Target, a Rieske domain-containing protein: MKKNKFKIIITALLLWGSTSAFSQIAFPTITINLNYPQFQRLKLDGGFVYVEGSWKGIILYRQNDNTYLAYERACSHHPNDPCGLVQVDGSSLFMICNCCRSSFNFSDGQPMGGPASRPLIQYRIDLDGSTLKISDEIIN

Starting minibinder: DPRDRFRLPDGTVLTYAELVVHILILAVRDVRRGRAGRSRALLRRALAAYERNKPSPRYRERYADDIAEARALLAQ

In silico complex, binder last:
């Protein structure tokens, strides 16, 4: 009976720890075929699309033909506030939270104005030919 | 919002119109590095944003050559 209690405690801690090691924002891997018409914007540097998934959605941005970046739309300043939703500015040159006016650059998601002090969450992208996958692994 | 301010890593604070010029200059640099076909869209958007909301005359004069180069690259 003592050995079974000790095993249960160790197993529960390991399982709990393993669950905590995964992303806090869990979503199924998103698969995108870049050849589809709705993704034509991503054929040009500086192109972007909004992708459903994650916490509040994803901004998928093409930096260049070898680099795509996936940013969480939850504002890093007040991610739990309903208005804390980041969008691409009307100029398409940077990302902004219209509620707090925190602005973020596309290159690394770092804040460059407003109250935010942390970057937008960035998700891992794997690109194989025209197939782009966004996973819930946070890389920044 | 015209009251927005943007801080660069070196601590420089820019208005929106000044930030657009900064982005335009970086885009010109990328095109010159031989990525012209893939970088034209960014350069076009930066120039369009500049035309919609120009910075002060002194700021425009300071970067007049870069702005002229941006126009020339897009005309090709």
């Amino acid at each position: 009976m003592k050995k079974n209690k000790f095993k249960i405690i160790i197993t529960a801690l390991l399982l709990w720890g393993s669950t905590s090691a995964f992303s806090q924002i869990a979503f199924p891997t998103i698969t995108i075929n870049l050849n589809y018409p709705q993704f034509q914007r991503l054929k040009l540097d500086g192109g972007f699309v909004y992708v459903e998934g994650s916490w509040k959605g994803i901004i998928l941005y093409r930096q260049n033909d070898n680099t795509y970046l996936a940013y969480e739309r939850a504002c890093s300043h007040h991610p739990n506030d309903p208005c804390g939703l980041v969008q691409v500015d009307g100029s398409s040159l940077f990302m902004i939270c219209n509620c707090c006016r925190s602005s973020f650059n596309f290159s690394d998601g770092q804040p460059m104005g407003g109250p935010a002090s942390r970057p937008l969450i960035q998700y891992r992208i794997d690109l194989d030919g025209s197939t782009l996958k966004i996973s819930d692994e946070i890389i920044n | 919002d015209p009251r927005d301010r943007f801080r660069l890593p070196d601590g420089t604070v820019l208005t929106y119109a000044e930030l657009v010029v900064h982005i335009l200059i970086l885009a010109v640099r990328d095109v010159r590095r031989g990525r012209a076909g893939r970088s034209r869209a960014l350069l076009r958007r930066a120039l369009a944003a500049y035309e919609r909301n120009k910075p002060s005359p002194r700021y425009r004069e300071r970067y007049a050559d870069d702005i002229a180069e941006a126009r020339a690259l897009l005309a090709q």

Every structure and outcome described here is computed, so "better" and "worse" refer to predictions rather than to measured affinities.

## Mutant 1: L42V

Leu42, in the binder's second helix, only grazes the target's Asp45 and Leu93. What happens when L42V shortens it?

Prediction: The mutant ranks far better and becomes the incumbent, the design on which the next change is made. Val42 rests against the target's Asp45. The smaller side chain probably fits this spot more comfortably, letting the helix settle against the target loop.

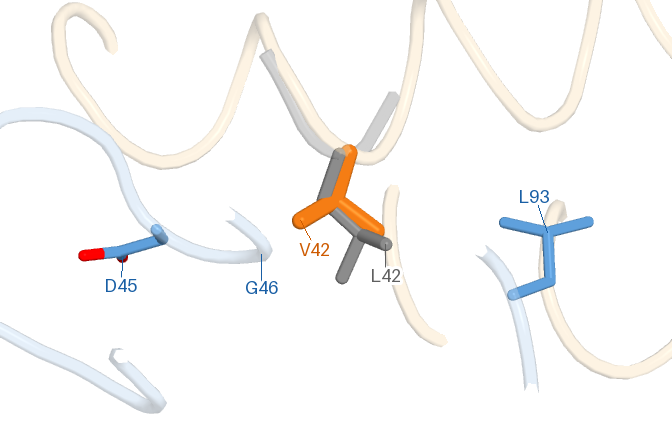
L42V, with the old side chain in gray, the new one in orange, and the target's Asp45, Gly46 and Leu93 in blue. Here and below, any dashes link polar atoms that lie close in one sampled model; the text follows the consensus of the predictions, so the two can differ.

## Mutant 2: L19R

In the binder's first helix, Leu19 lies against the target's Phe94 and Met112. How does the design respond to L19R?

Prediction: Predicted affinity is lower, so Leu19 stays. Arg19 keeps the contact with Met112 but loses Phe94. The binder's Tyr16 now touches and hydrogen-bonds to the target's Asp89, while the binder's Asp4 comes close to that same negative charge. A charged side chain is probably a poorer partner than leucine for the ring of Phe94.

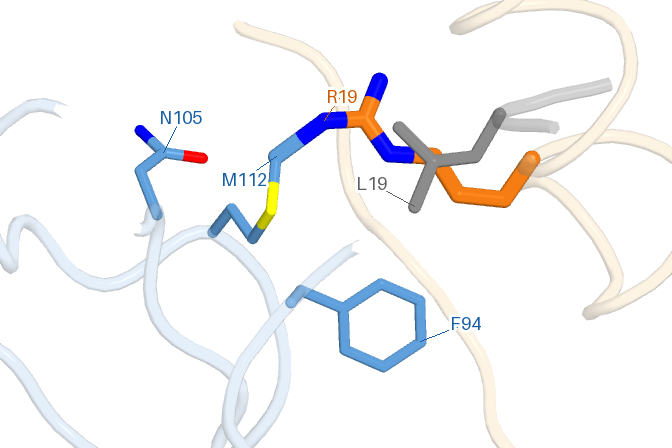
L19R beside the target's Phe94, Asn105 and Met112.

## Mutant 3: I23V

Ile23, also in the binder's first helix, sits against the target's Leu93. What does trimming away one carbon with I23V do?

Prediction: The modelled interaction gets much weaker, and the incumbent keeps Ile23. Valine only just reaches Leu93. Both side chains are nonpolar and branched, so the loss likely comes from covering less of the target's leucine.

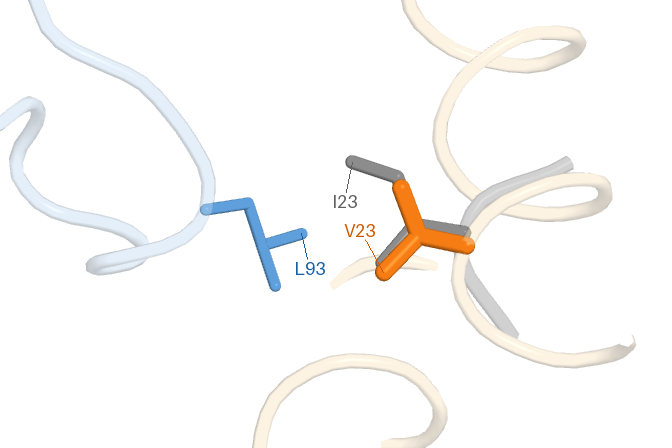
I23V next to the target's Leu93.

## Mutant 4: R7E

Arg7, in the binder's first strand, makes a backbone-to-backbone hydrogen bond with the target's Met112. How does reversing its charge with R7E turn out?

Prediction: This mutant ranks worse and is set aside. Glu7 makes the same backbone bond, so the contacts do not explain the drop. A negative charge may be unfavorable in this part of the interface.

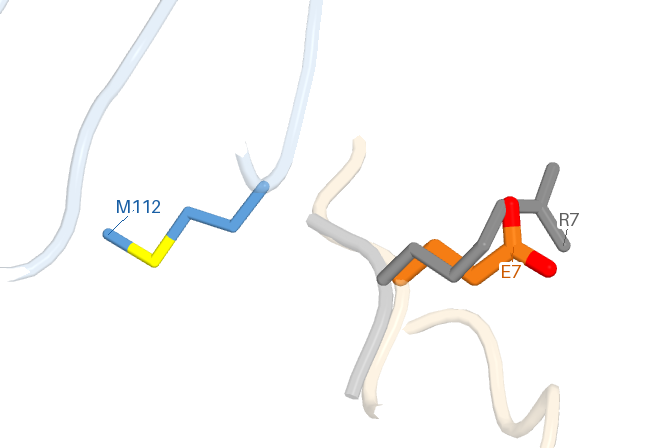
R7E with the target's Met112.

## Mutant 5: R5Y

From a binder loop, Arg5 brushes the target's Met112, Gly113 and Gly114. What follows when R5Y puts an aromatic ring there?

Prediction: The change lowers predicted affinity and is not kept. Tyr5 skims Met112 and Gly113 but no longer reaches Gly114, and the binder's Asp1 gains a salt bridge to the target's Arg101. Arginine's length or charge may be useful here, though such faint contacts leave the cause uncertain.

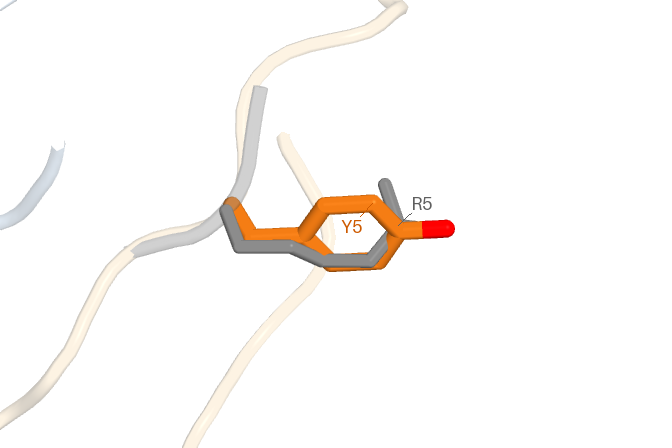
R5Y, with no target residue near enough to draw.

## Mutant 6: A27R

Ala27, in the binder's first helix, has no consistent contact with the target. What is the effect of A27R, which adds a long, positive side chain?

Prediction: The design ranks worse, and Ala27 remains. Arg27 finds no lasting partner on the target either, while the binder's Leu19 loses contact with the target's Met112. The effect is probably indirect, with the added bulk or charge altering how the helix sits.

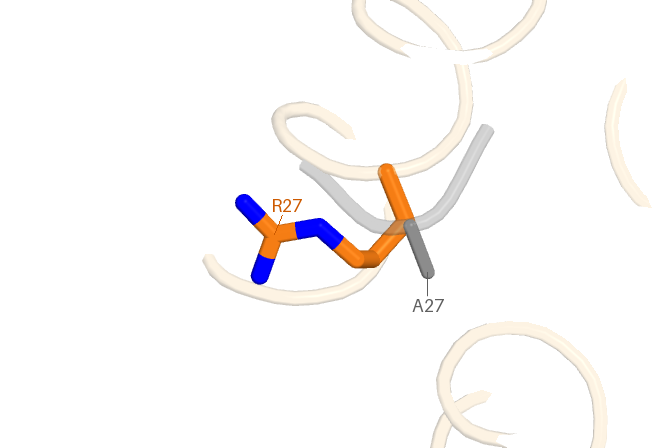
A27R, with no target residue within drawing range.

## Mutant 7: A46Y

Ala46, in the binder's second helix, nestles against the target's Leu93. How does the larger side chain of A46Y fare?

Prediction: It ranks far worse, and the incumbent stands. The mutant cannot be placed reliably on the target, so there are no new contacts to describe. Alanine's methyl group likely occupies a tight space beside Leu93 that cannot take a tyrosine ring.

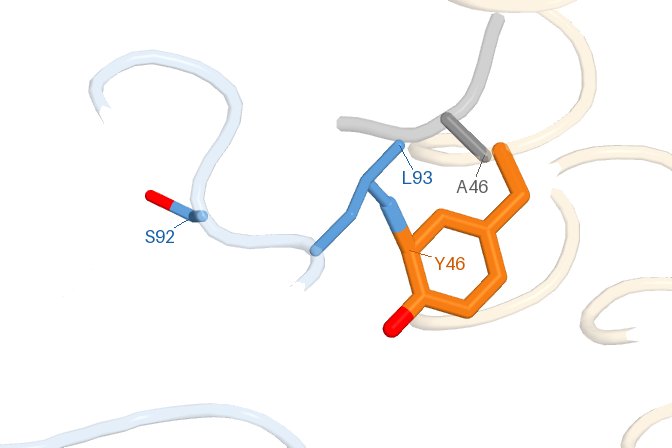
A46Y near the target's Ser92 and Leu93.

## Mutant 8: I23F

The binder's Ile23 still rests on the target's Leu93. What happens when I23F replaces it with an aromatic residue?

Prediction: Predicted affinity is higher, and this mutant, carrying both L42V and I23F, is the new incumbent. Phe23 holds on to Leu93 and also reaches the target's Met112, which the binder's Leu19 gives up. Elsewhere, binder Tyr16 gains a hydrogen bond to target Asp89, and binder Ala49 meets target Ser91. The broad ring seems to span more of this hydrophobic patch, consistent with the poor result for the smaller valine.

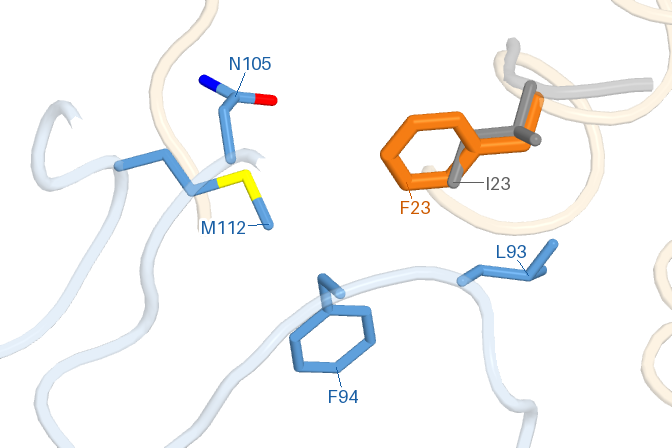
I23F among the target's Leu93, Phe94, Asn105 and Met112.

## Mutant 9: A27R

With Phe23 now one helical turn away, the binder's Ala27 still has no regular partner on the target. How does A27R do in this setting?

Prediction: The modelled interaction becomes much weaker, and the change is dropped. Arg27 again makes no sustained contact with the target, and the contacts offer no explanation. Its poor showing in both settings suggests a cost within the binder, perhaps crowding or repulsion in an already arginine-rich sequence.

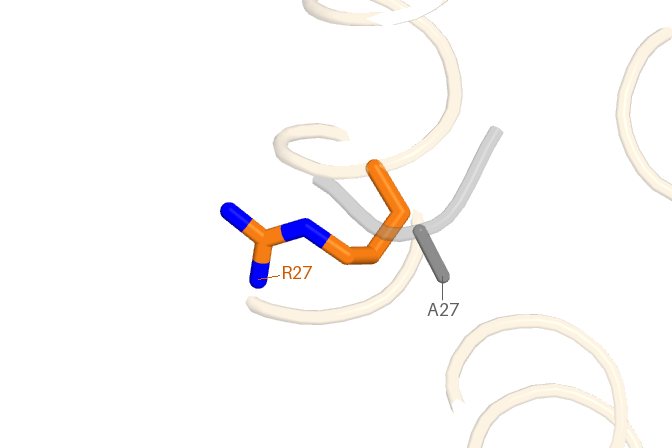
A27R in close-up, with no target residue close enough to appear.

## Mutant 10: V42L

The binder's Val42 leans on the target's Asp45. What does V42L, a return to the starting residue, do now?

Prediction: The reversal ranks far worse, so Val42 is retained. Leu42 loses Asp45 and merely grazes the target's Leu93. Binder Ala41 parts from target Leu44, and the hydrogen bonds from binder Tyr16 to target Asp89 and from binder Arg45 to the backbone of target Asp45 disappear. New contacts of binder Leu19 with target Met112, and binder Arg45 with target Ser92, do not make up the difference. Such widespread shifts suggest that position 42 affects how the whole binder is seated.

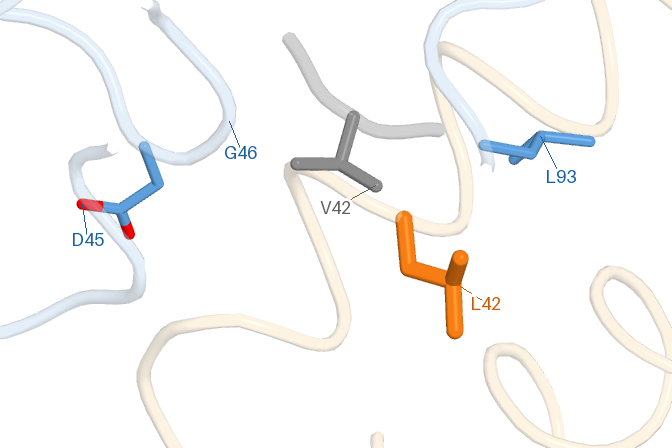
V42L alongside the target's Asp45, Gly46 and Leu93.

## Mutant 11: R7D

The backbone of the binder's Arg7 pairs with that of the target's Met112. What comes of R7D, which introduces a short acidic side chain?

Prediction: Predicted affinity falls, and Arg7 stays. Asp7 preserves the backbone hydrogen bond, but the binder's Val20 loses touch with the target's Leu93. Since glutamate also ranks worse here, negative charge is a plausible shared cause.

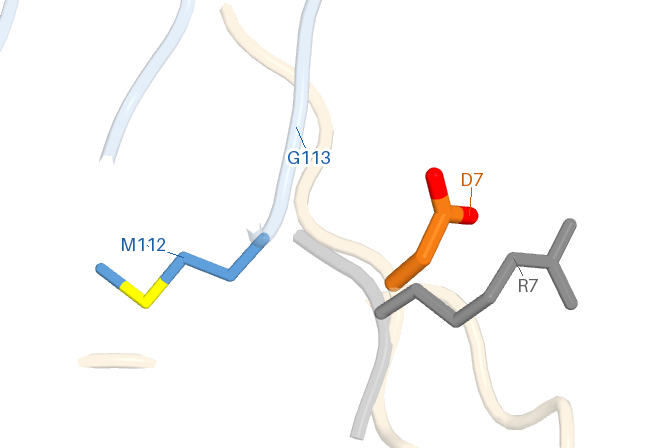
R7D beside the target's Met112 and Gly113.

## Mutant 12: F23G

The binder's Phe23 bridges the target's Leu93 and Met112. How does the design rank when F23G removes the side chain?

Prediction: It ranks far worse, leaving the incumbent in place. No dependable arrangement of the complex emerges. Removing the ring probably leaves a gap over the hydrophobic patch, and glycine's flexibility may also destabilize the first helix.

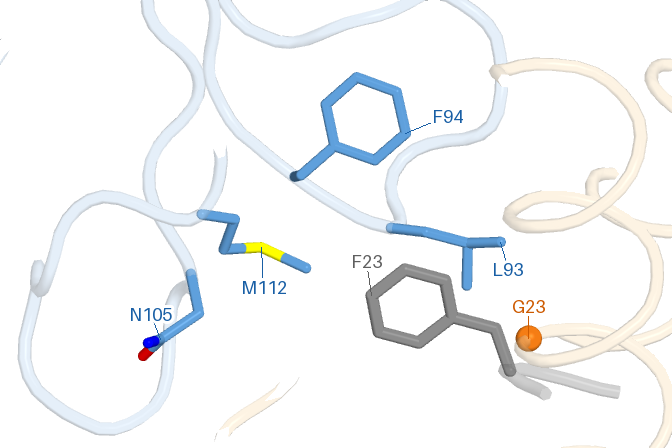
F23G facing the target's Leu93, Phe94, Asn105 and Met112.

## Mutant 13: E18Q

Glu18 belongs to the binder's first helix and makes no persistent contact with the target. What does neutralizing it with E18Q do?

Prediction: Predicted affinity is essentially unchanged, and the incumbent keeps Glu18. Gln18 does not engage the target either. With a similar shape and no partner across the interface, the new residue apparently alters little that matters.

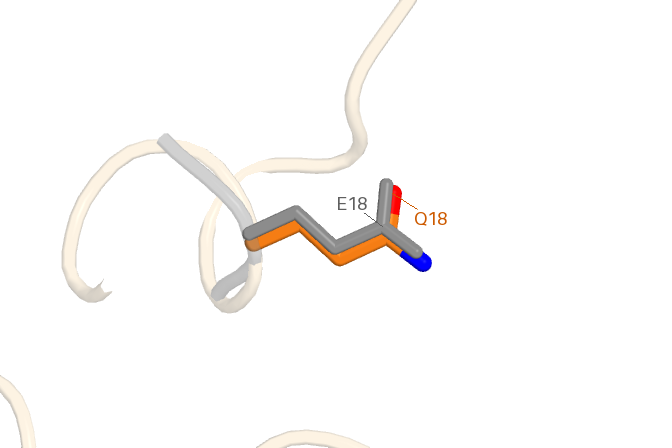
E18Q, with no target residue near enough to be shown.

## Mutant 14: A46V

The methyl group of the binder's Ala46 meets the target's Leu93. What is the result of A46V, a modest increase in hydrophobic bulk?

Prediction: The modelled interaction is much weaker, so Ala46 is kept. Val46 still touches Leu93, but the binder's Val20 no longer does. Binder Leu19 picks up target Met112, and binder Arg52 hydrogen-bonds to the backbone of target Gly90. Together with the tyrosine result, this suggests a space so tight that even valine shifts the helices, although valine's lower preference for helices could contribute.

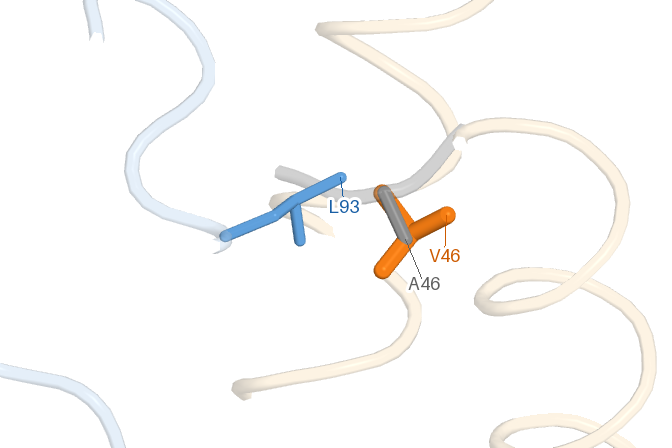
A46V against the target's Leu93.

## Mutant 15: R38K

Arg38, in the binder's second helix, lies against the target's Asp65 and forms a salt bridge with it, while sitting near the target's positive Arg62. How does R38K compare?

Prediction: The two rank about level, and Arg38 carries forward. Lys38 loses the contacts with Asp65, remains near Arg62, and gains a backbone-to-backbone hydrogen bond with the target's Asp45. The gain may offset the loss, or the salt bridge may contribute little to begin with.

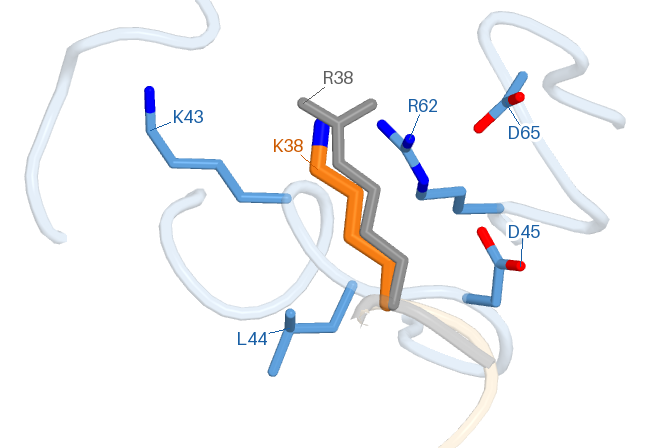
R38K with the target's Lys43, Leu44, Asp45, Arg62 and Asp65.

## Mutant 16: R5M

The binder's Arg5 makes glancing contact with the target's Met112, Gly113 and Gly114. What happens with R5M, whose side chain is flexible but uncharged?

Prediction: The modelled interaction weakens, and the change is discarded. Like tyrosine, Met5 lightly touches Met112 and Gly113 and misses Gly114. Two differently shaped neutral residues now rank below arginine, which hints that its charge or reach matters.

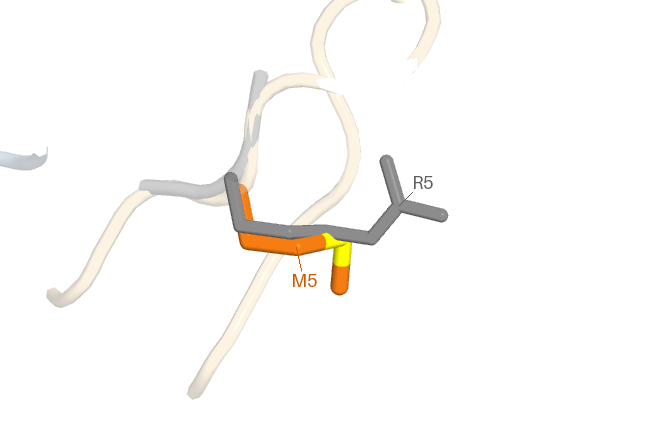
R5M, with no target residue close enough to include.

## Mutant 17: R7Y

The binder's Arg7 is linked to the target's Met112 by a backbone hydrogen bond. Where does R7Y, a neutral aromatic replacement, leave the design?

Prediction: Its rank is about the same, so the incumbent is unchanged. Tyr7 keeps the backbone bond and settles against the target's Gly113, while the binder's Phe6 loses contact with Met112. A positive charge therefore seems dispensable here, supporting the idea that the acidic variants suffer from their negative charge.

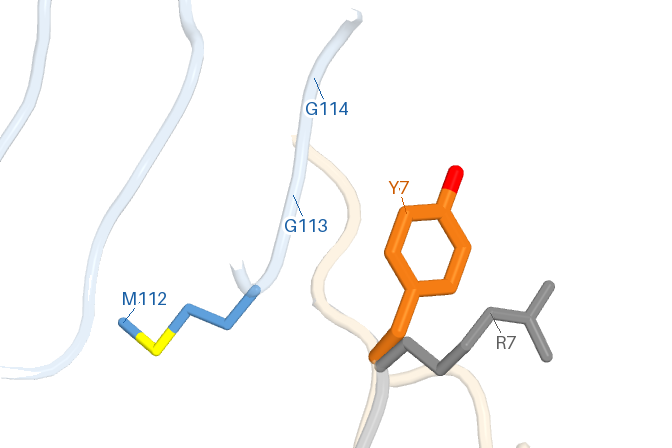
R7Y next to the target's Met112, Gly113 and Gly114.

## Mutant 18: F23E

The ring of the binder's Phe23 lies across the target's Leu93 and Met112. What does F23E, which puts a carboxylate there, do?

Prediction: Predicted affinity is far lower, and Phe23 stays. Glu23 still touches Leu93 but loses Met112. Besides covering less of the patch, glutamate probably pays a penalty for moving its charge out of water and against a nonpolar surface.

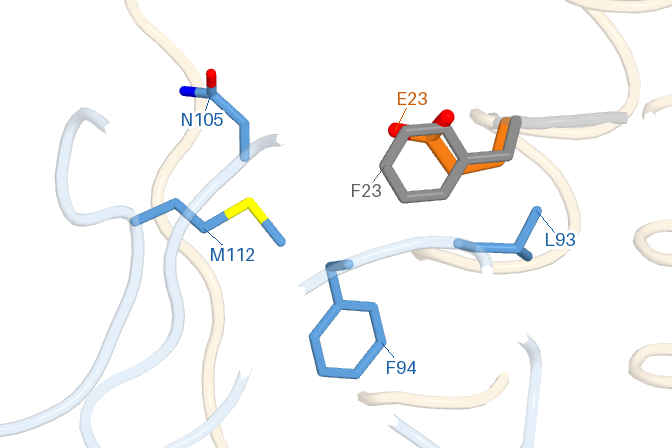
F23E near the target's Leu93, Phe94, Asn105 and Met112.

## The resulting design

The best design overall is mutant 8, which carries L42V and I23F. It ranks far better than the starting minibinder, and its interface is predicted with confidence.

Final sequence: DPRDRFRLPDGTVLTYAELVVHFLILAVRDVRRGRAGRSRAVLRRALAAYERNKPSPRYRERYADDIAEARALLAQ

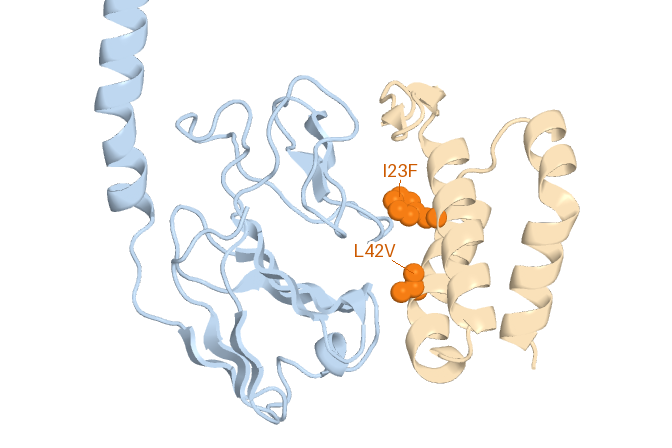
The whole final complex, with the target in pale blue, the binder in pale orange, and the side chains changed by L42V and I23F as orange spheres.

## What does this target want from a binder?

The predictions favor hydrophobic cover over the target's Leu93, Phe94 and Met112, supplied by the binder's Phe6, Tyr16, Leu19, Val20, Phe23 and Ala46. Position 23 does best with a large nonpolar side chain: phenylalanine outranks isoleucine, while valine, glycine and glutamate fall far behind. At position 19, leucine is preferred to arginine.

On the binder's second helix, the predictions favor compact residues. Valine at 42, against the target's Asp45, ranks far above leucine in both settings tested. Alanine at 46, against the target's Leu93, ranks far above valine or tyrosine.

Polar contacts complete the modelled interface. Binder Asp4 and Arg38 form salt bridges with target Arg101 and Asp65, respectively. Hydrogen bonds join binder Tyr16 to target Asp89, binder Arg45 to the backbone of target Asp45 and Gly46, and the backbone of binder Arg7 to that of target Met112. Of these binder positions, only 7 and 38 are tested, and they tolerate tyrosine and lysine, respectively. Position 18, which does not engage the target, accepts glutamine.

The predictions argue against charged residues on the hydrophobic patch, extra bulk at binder positions 42 and 46, and acidic residues at 7. They also favor keeping the binder's Arg5 and avoiding arginine at 27, even though those positions have little or no direct contact with the target.